# Engineering a nanobody against an SMI1/KNR4 family protein

The target is an SMI1/KNR4 family protein from Bacillota.

Target sequence: MTIVELEKELNKIGVPKELYSLMIGGFPNEKLCIVKEESWQVYYSERGHKSGLNVFDTEADACEFFLRKMKRYSTI

Starting nanobody, numbered sequentially rather than by an antibody scheme: QLQLVESGGGLVQAGGSMRLSCAASGTVRLLDVGWHRQAPGKQRELVAKIIKGYTYYDDSVKGRFTISRDNTKNTVYLQMNSLKVEDTAVYYCAAQLSLRYYDDYWGQGTQVTVSS

In silico complex, binder last:
């Protein structure tokens, strides 16, 4: 699974866009974030700080983890 | 920490209406909040939820049930119209505070019984 496929799937199952940030990084408020730095990172960002950092060697593993976390918030 | 208290359940005839309430304790902002139900011998199932102003309904209740939220009272409602015997279950309010935590908070449940 790629970032493009992840975004399509999140839209398809109706996860509110306010809950996530793809490939932007930084400190968006109250969002689950995925970014590529030295490695693939998934973290939660709120009130100017990051928490729950998970690191992955591959895009596929990071995207799968991200989708698993966000499926709960499907509106479809 | 967070407590959810359901009320409004009881006995109602088929075709009737009922409103469930779920009061949340404290000054909490909920990420998602919704209603689940469990009929005897069945798995618990999601009925309706609110997340970031978006609503979801299970196909079995679309057009008959309406979920709403009153932030001034920290209360979530489930308006149930055109009730069927198949809607008989214990109804649970459930919520999550933020994406930071995985744990759901659950109420004690309220019985809804629909008689023919």
């Amino acid at each position: 699974m790629t970032i493009v496929e992840l975004e399509k799937e999140l839209n398809k199952i109706g996860v509110p866009k306010e809950l996530y940030s793809l490939m932007i990084g930084g400190f968006p408020n109250e969002k689950l974030c995925i970014v590529k730095e030295e490695s693939w990172q998934v973290y939660y960002s709120e009130r100017g700080h990051k928490s729950g950092l998970n690191v992955f060697d591959t895009e596929a593993d990071a995207c799968e983890f991200f989708l698993r976390k966000m499926k709960r918030y499907s509106t479809i | 920490q967070l407590q959810l208290v359901e009320s409004g359940g009881g006995l109602v005839q088929a075709g009737g209406s009922m409103r469930l309430s779920c009061a949340a304790s404290g000054t909490v902002r909920l990420l998602d909040v919704g209603w689940h139900r469990q009929a005897p011998g069945k798995q618990r199932e999601l009925v309706a939820k609110i997340i970031k102003g978006y609503t979801y309904y299970d196909d079995s209740v679309k057009g008959r049930f309406t979920i709403s939220r009153d932030n001034t009272k920290n209360t979530v409602y489930l308006q149930m119209n055109s009730l069927k015997v198949e809607d008989t279950a214990v109804y649970y309010c459930a919520a999550q505070l933020s994406l930071r935590y995985y744990d759901d908070y659950w109420g004690q449940g309220t019985q809804v019984t629909v008689s023919s």

Every structure and outcome here reflects a computed prediction of the interface, not a laboratory measurement.

## CDR1 and the target's R72 and Y73

The first variant carries D32→F in CDR1. The starting binder cannot be placed reliably on the target, so D32 has no assignable contacts. Applied to this binder, the edit is predicted to be highly beneficial for binding. F32 rests against target R72 and Y73, which suggests that this surface suits a nonpolar ring better than a carboxylate. The variant becomes the template, the design on which further edits are made.

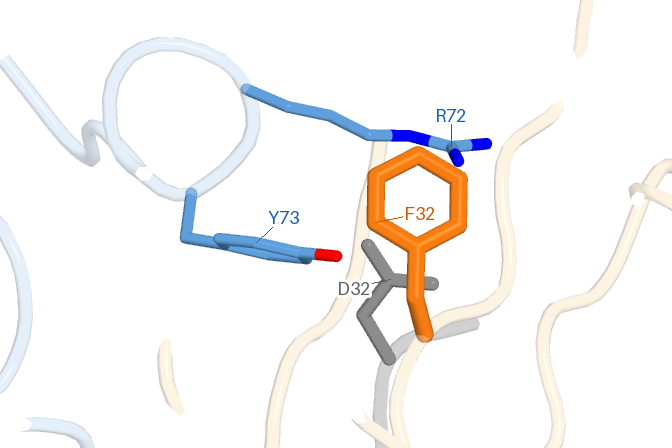
D32→F beside target R72 and Y73, with the old side chain gray, the new one orange and target residues blue. Dashes in these pictures mark polar contacts in a single prediction; the text counts only contacts that most of the models share.

## The CDR3 and CDR2 contact surfaces

R100→Y replaces a CDR3 arginine that lies against target Y44. On the computed evidence, this is a loss for binding. Y100 touches target Y44, S51 and G52, and binder L99 now reaches target L32. The wider contact apparently does not make up for the arginine's charge or flexibility, and the template keeps R100.

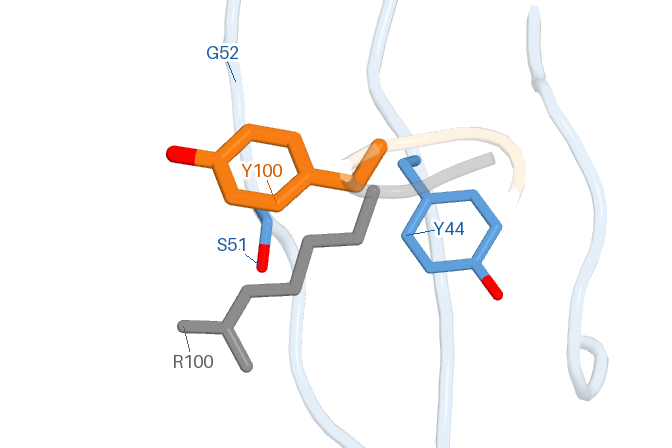
R100→Y with target Y44, S51 and G52.

Y56→F removes the hydroxyl from a CDR2 tyrosine that packs against target T75 and I76. If this edit is introduced, binding is expected to stay about the same. F56 keeps both contacts, so the hydroxyl probably contributes little. The template is unchanged.

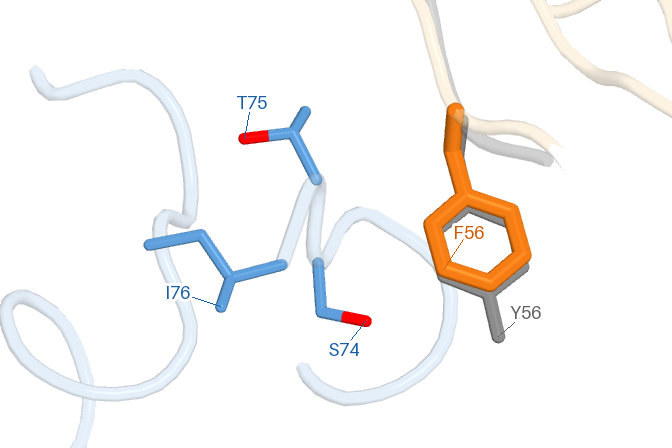
Y56→F with target S74, T75 and I76.

D104→W alters a CDR3 aspartate that forms a salt bridge with target R72. Our model suggests that the edit hinders recognition of the target. W104 leans on R72, but the salt bridge disappears, as does the hydrogen bond from binder Q96 to that arginine. The bulky indole may disturb the polar contacts around R72. The edit is set aside.

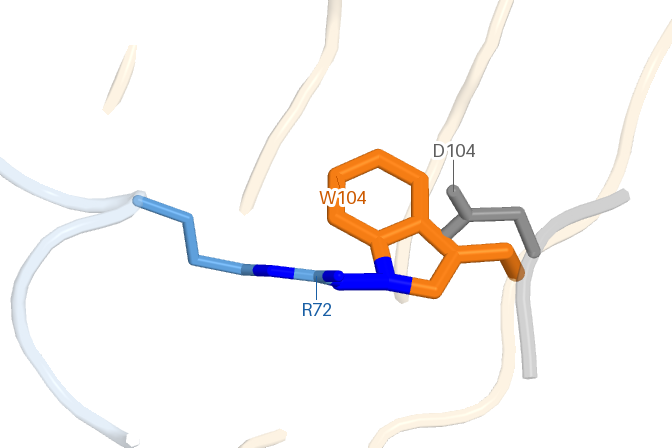
D104→W beside target R72.

The next variant combines Y56→L + R100→F. In the template, Y56 contacts target T75 and I76, and R100 contacts target Y44. The pair is predicted to be detrimental to binding. Both new residues keep those partners and F100 adds target S51, but binder F32 loses touch with target R72. The result resembles that of R100→Y, although neither edit can be blamed alone. Neither is kept.

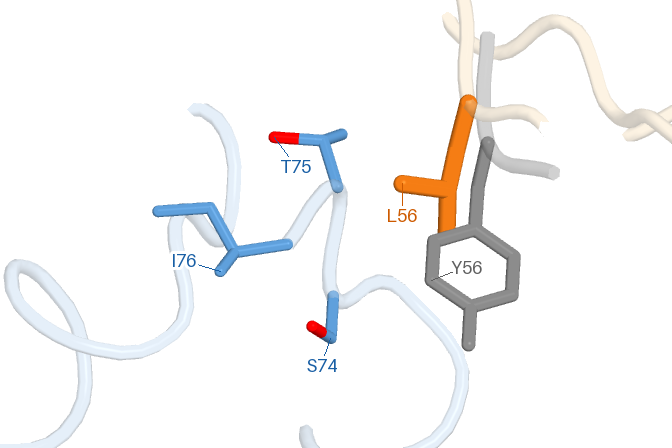
Y56→L with target S74, T75 and I76.

S98→R lengthens a CDR3 residue that only grazes target Y44 and E46. As modelled, the edit is a loss for binding. R98 forms a salt bridge with E46, binder I51 reaches target L19, and binder Y102 gains a backbone hydrogen bond to target R72. However, binder F32 parts from target Y73. Accommodating the arginine may shift the binder at the expense of that packing, so S98 stays.

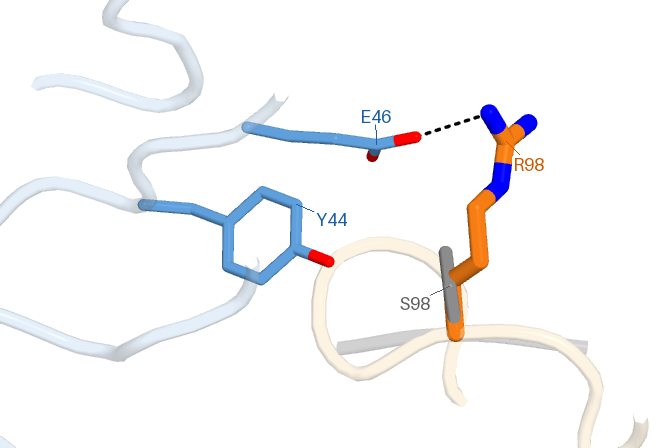
S98→R with target Y44 and E46.

F32→D + K52→Y changes two loops at once. F32 sits against target R72 and Y73, while K52 in CDR2 lies along target E18 and L19 and forms a salt bridge with target E30. If both edits are introduced, binding is expected to weaken greatly. No reliable placement of the binder emerges. Restoring the starting aspartate could explain this by itself, so the cost of K52→Y remains unknown. The template stands.

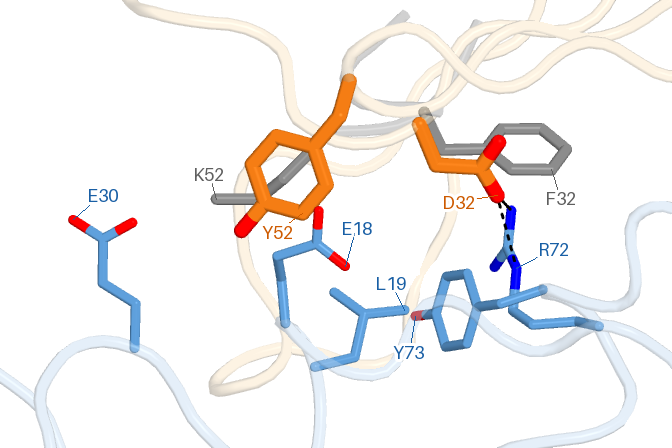
F32→D + K52→Y with target E18, L19, E30, R72 and Y73.

K49→I replaces a CDR2 lysine that donates hydrogen bonds to the backbone of target R72 and S74. Our model suggests that this severely hinders recognition. The complex becomes too uncertain for contacts to be assigned. An isoleucine side chain cannot donate hydrogen bonds, so the likely cause is the loss of an anchor to the target's main chain. K49 is retained.

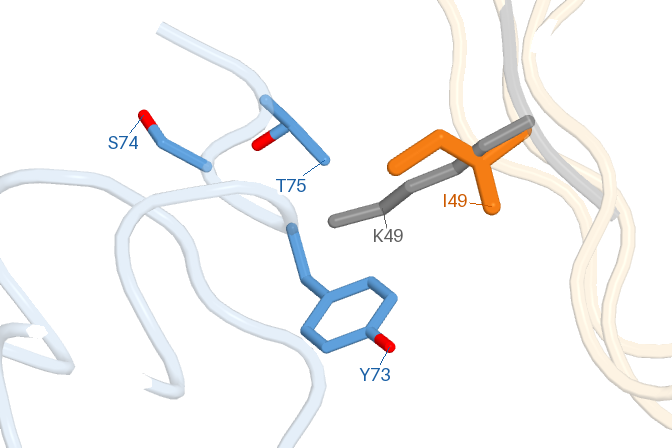
K49→I near target Y73, S74 and T75, with the old binder laid onto the new pose.

L99→S changes a CDR3 leucine nestled among target L19, K31, Y44 and Y73. Applied to this binder, the edit is predicted to be highly detrimental to binding. S99 merely brushes Y44, and binder Y56 loses contact with target T75. Serine is probably too small and polar to fill this largely nonpolar site. The template keeps L99.

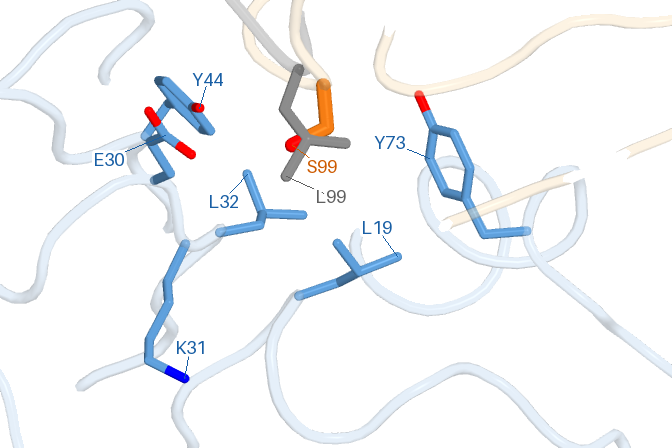
L99→S among target L19, E30, K31, L32, Y44 and Y73.

Y102→R exchanges a CDR3 tyrosine that rests on target K69. Judging by the prediction, this makes little difference to binding. R102 leaves K69 and makes only glancing contact with target R72, suggesting that the ring's packing on K69 is dispensable. The edit is not carried forward.

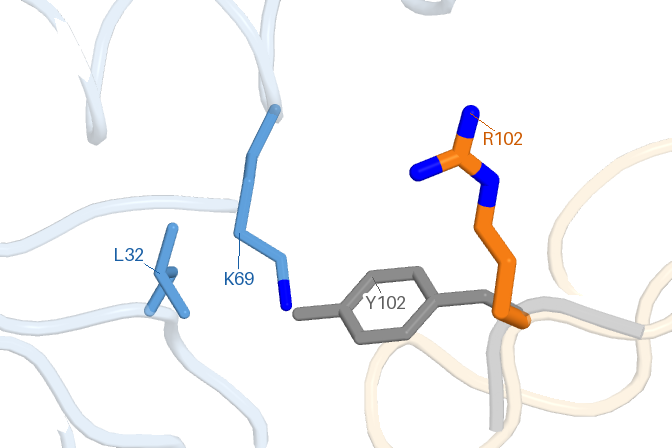
Y102→R with target L32 and K69.

## Binder position 32 in CDR1

F32→T puts a small, branched residue in place of the ring that contacts target R72 and Y73. With this edit, binding is expected to stay about the same. T32 packs against Y73 alone, while binder Y102 gains a backbone hydrogen bond to R72. An aromatic ring therefore seems unnecessary here, though the template retains F32.

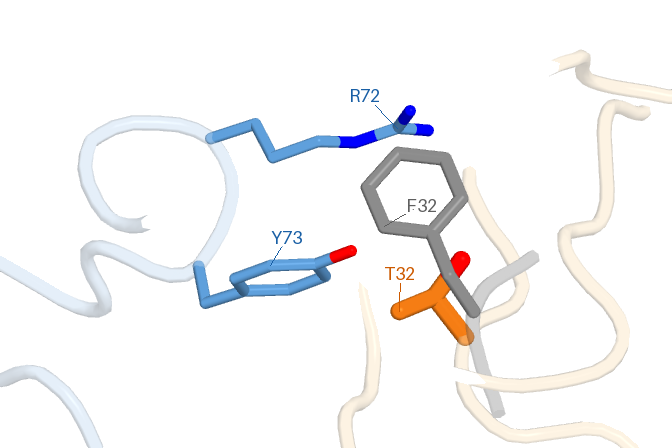
F32→T beside target R72 and Y73.

F32→L replaces the same ring, again starting from contacts with target R72 and Y73. Our model suggests that the edit enhances recognition of the target. Binder L32 keeps the Y73 contact, and binder Y102 gains both packing and a backbone hydrogen bond with R72. Leucine may offer more nonpolar surface than threonine while leaving CDR3 more room than phenylalanine does. This variant becomes the template.

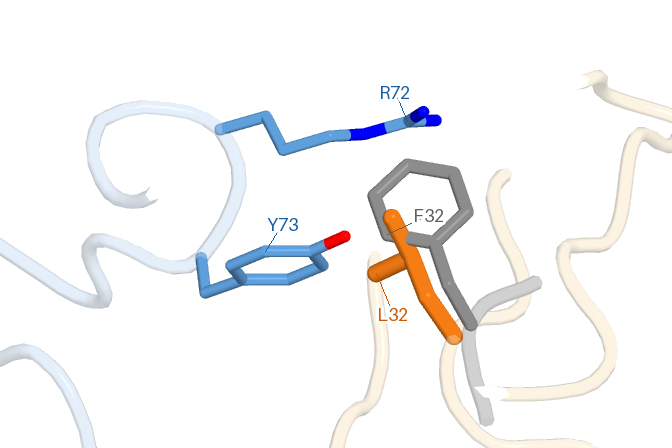
F32→L beside target R72 and Y73.

## Around the target's Y44 and C-terminal segment

R100→Y + Y102→M alters two CDR3 residues. In the current template, R100 lies against target Y44 and forms a salt bridge with target E46. Y102 contacts target K69 and R72, with a backbone hydrogen bond to the latter. Together the edits are predicted to be detrimental to binding. Y100 touches target Y44 and S51 but cannot form the salt bridge, and M102 retains only the hydrogen bond. Either loss could contribute, although R100→Y is already unfavorable alone in the earlier template. Both edits are dropped.

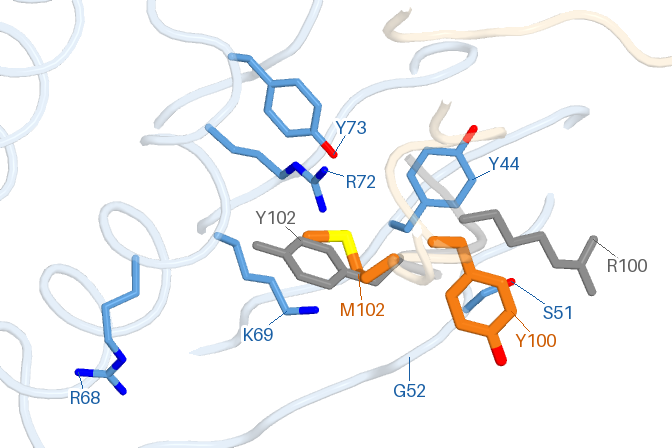
R100→Y + Y102→M with target Y44, S51, G52, R68, K69, R72 and Y73.

K49→Q + L99→Y pairs a CDR2 edit with one in CDR3. K49 bonds to the backbone of target R72 and S74, and L99 sits among target L19, K31, Y44 and Y73. As computed, the combination is a loss for binding. Q49 keeps only the hydrogen bond to R72. Y99 trades packing on L19 for a hydrogen bond to its backbone and keeps the other three contacts. Packing is also lost between binder Y54 and target T75, and between binder Q96 and target Y73. Weaker anchoring, crowding by the ring, or both may be responsible. The template is unchanged.

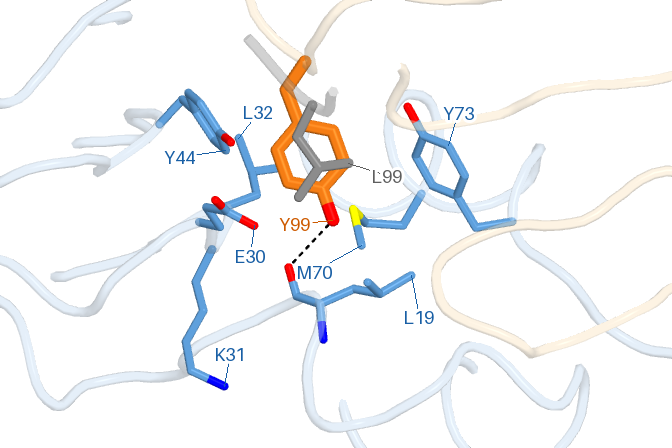
L99→Y among target L19, E30, K31, L32, Y44, M70 and Y73.

R100→K swaps the arginine that contacts target Y44 and pairs with target E46 for another basic residue. If it is introduced, predicted binding stays about the same. K100 preserves both interactions, although binder Y102 loses its contacts with target R72. Set beside the aromatic replacements, this suggests that a long, positively charged side chain is what matters. R100 remains in the template.

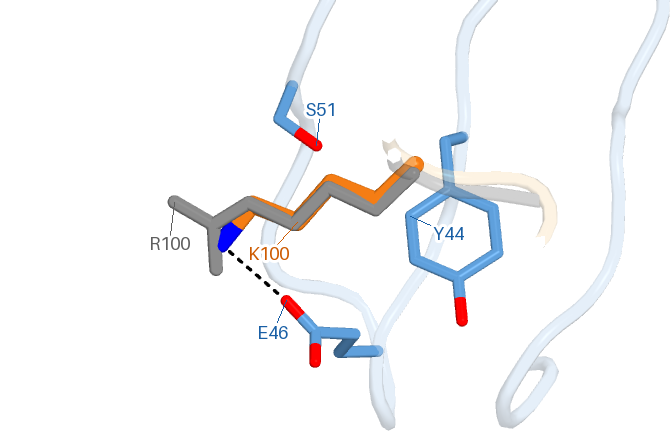
R100→K with target Y44, E46 and S51.

Y56→H places a smaller ring where tyrosine meets target T75 and I76. Our model suggests that recognition is essentially unaffected. H56 touches only T75, so the contact with I76 appears to be worth little. The template keeps Y56.

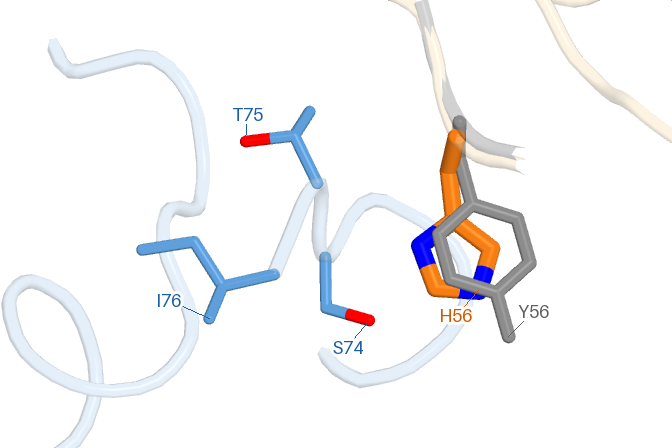
Y56→H with target S74, T75 and I76.

L31→F + D104→L changes a CDR1 leucine that packs against target Y73 and the aspartate that pairs with target R72. Applied to this binder, the combination is predicted to be beneficial for binding. F31 spans target L19 and Y73, while binder L104 and L32 both pack against R72. Binder K52 exchanges its packing on target E18 and L19 for a salt bridge with E18, and binder Y54 leaves target T75.

Broader nonpolar contact may outweigh the lost salt bridge to R72, and leucine may fit where tryptophan does not. Neither edit is tested alone, so the credit belongs to the pair. Both enter the template.

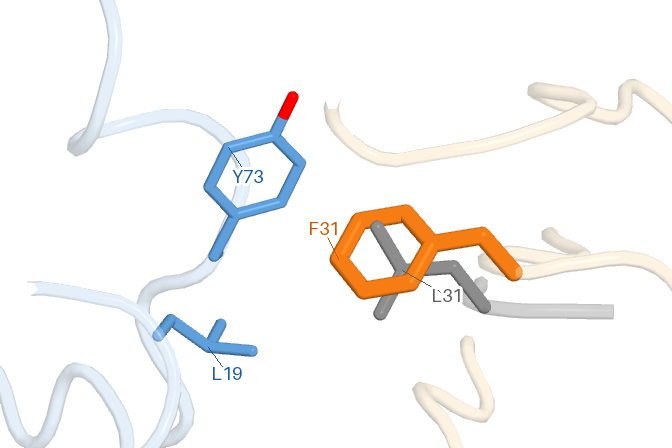
L31→F beside target L19 and Y73.

Y56→K introduces a charge where tyrosine rests on target T75 and I76. As the prediction has it, binding hardly changes. K56 keeps both contacts and adds a hydrogen bond to the I76 backbone. Binder Y54 regains target T75 but loses its packing on target E18, and binder K52 loses its salt bridge with target E30. These changes may roughly cancel, and the edit is not adopted.

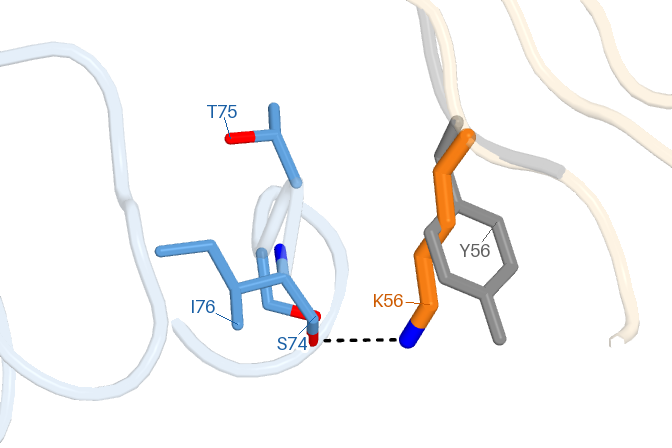
Y56→K with target S74, T75 and I76.

## The whole interface

The best design carries L31→F + D32→L + D104→L relative to the start. It is predicted to bind far better, and its interface is modelled with confidence.

Final sequence: QLQLVESGGGLVQAGGSMRLSCAASGTVRLFLVGWHRQAPGKQRELVAKIIKGYTYYDDSVKGRFTISRDNTKNTVYLQMNSLKVEDTAVYYCAAQLSLRYYDLYWGQGTQVTVSS

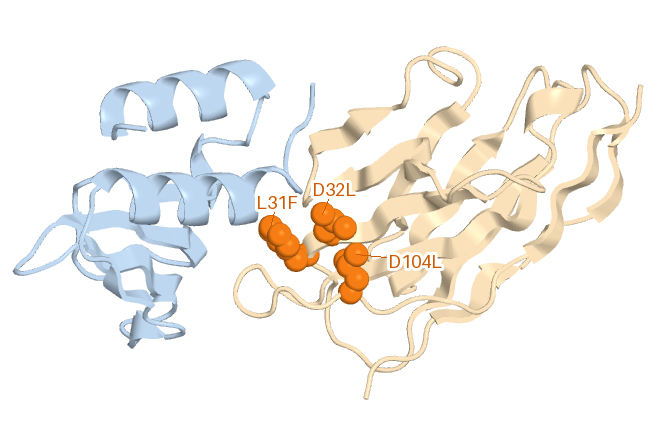
The final complex, with the target pale blue, the binder pale orange and side chains that differ from the start as orange spheres.

The predictions favor a binder that surrounds target R72 and Y73 with nonpolar side chains. At binder position 32, leucine does best, phenylalanine and threonine serve, and aspartate should be avoided. Binder F31 and L104 are favored as a pair. Binder L99 fills the adjoining site among target L19, K31, Y44 and Y73, where serine carries a large predicted cost.

Polar contacts appear to hold this packing in place. The predictions favor lysine over isoleucine at binder position 49, where it bonds to the target backbone, and arginine or lysine over an aromatic ring at position 100. In the final model, binder K52 pairs with target E18 and E30, while binder Y54 hydrogen-bonds to target E18 and binder Q96 to target R72 and Y73, although no variant isolates these three residues.

Binder position 56 tolerates phenylalanine, histidine and lysine, and position 102 tolerates arginine. The predictions disfavor arginine at 98 and tryptophan at 104, both large side chains that make a contact of their own while a neighbor loses its hold on target R72 or Y73.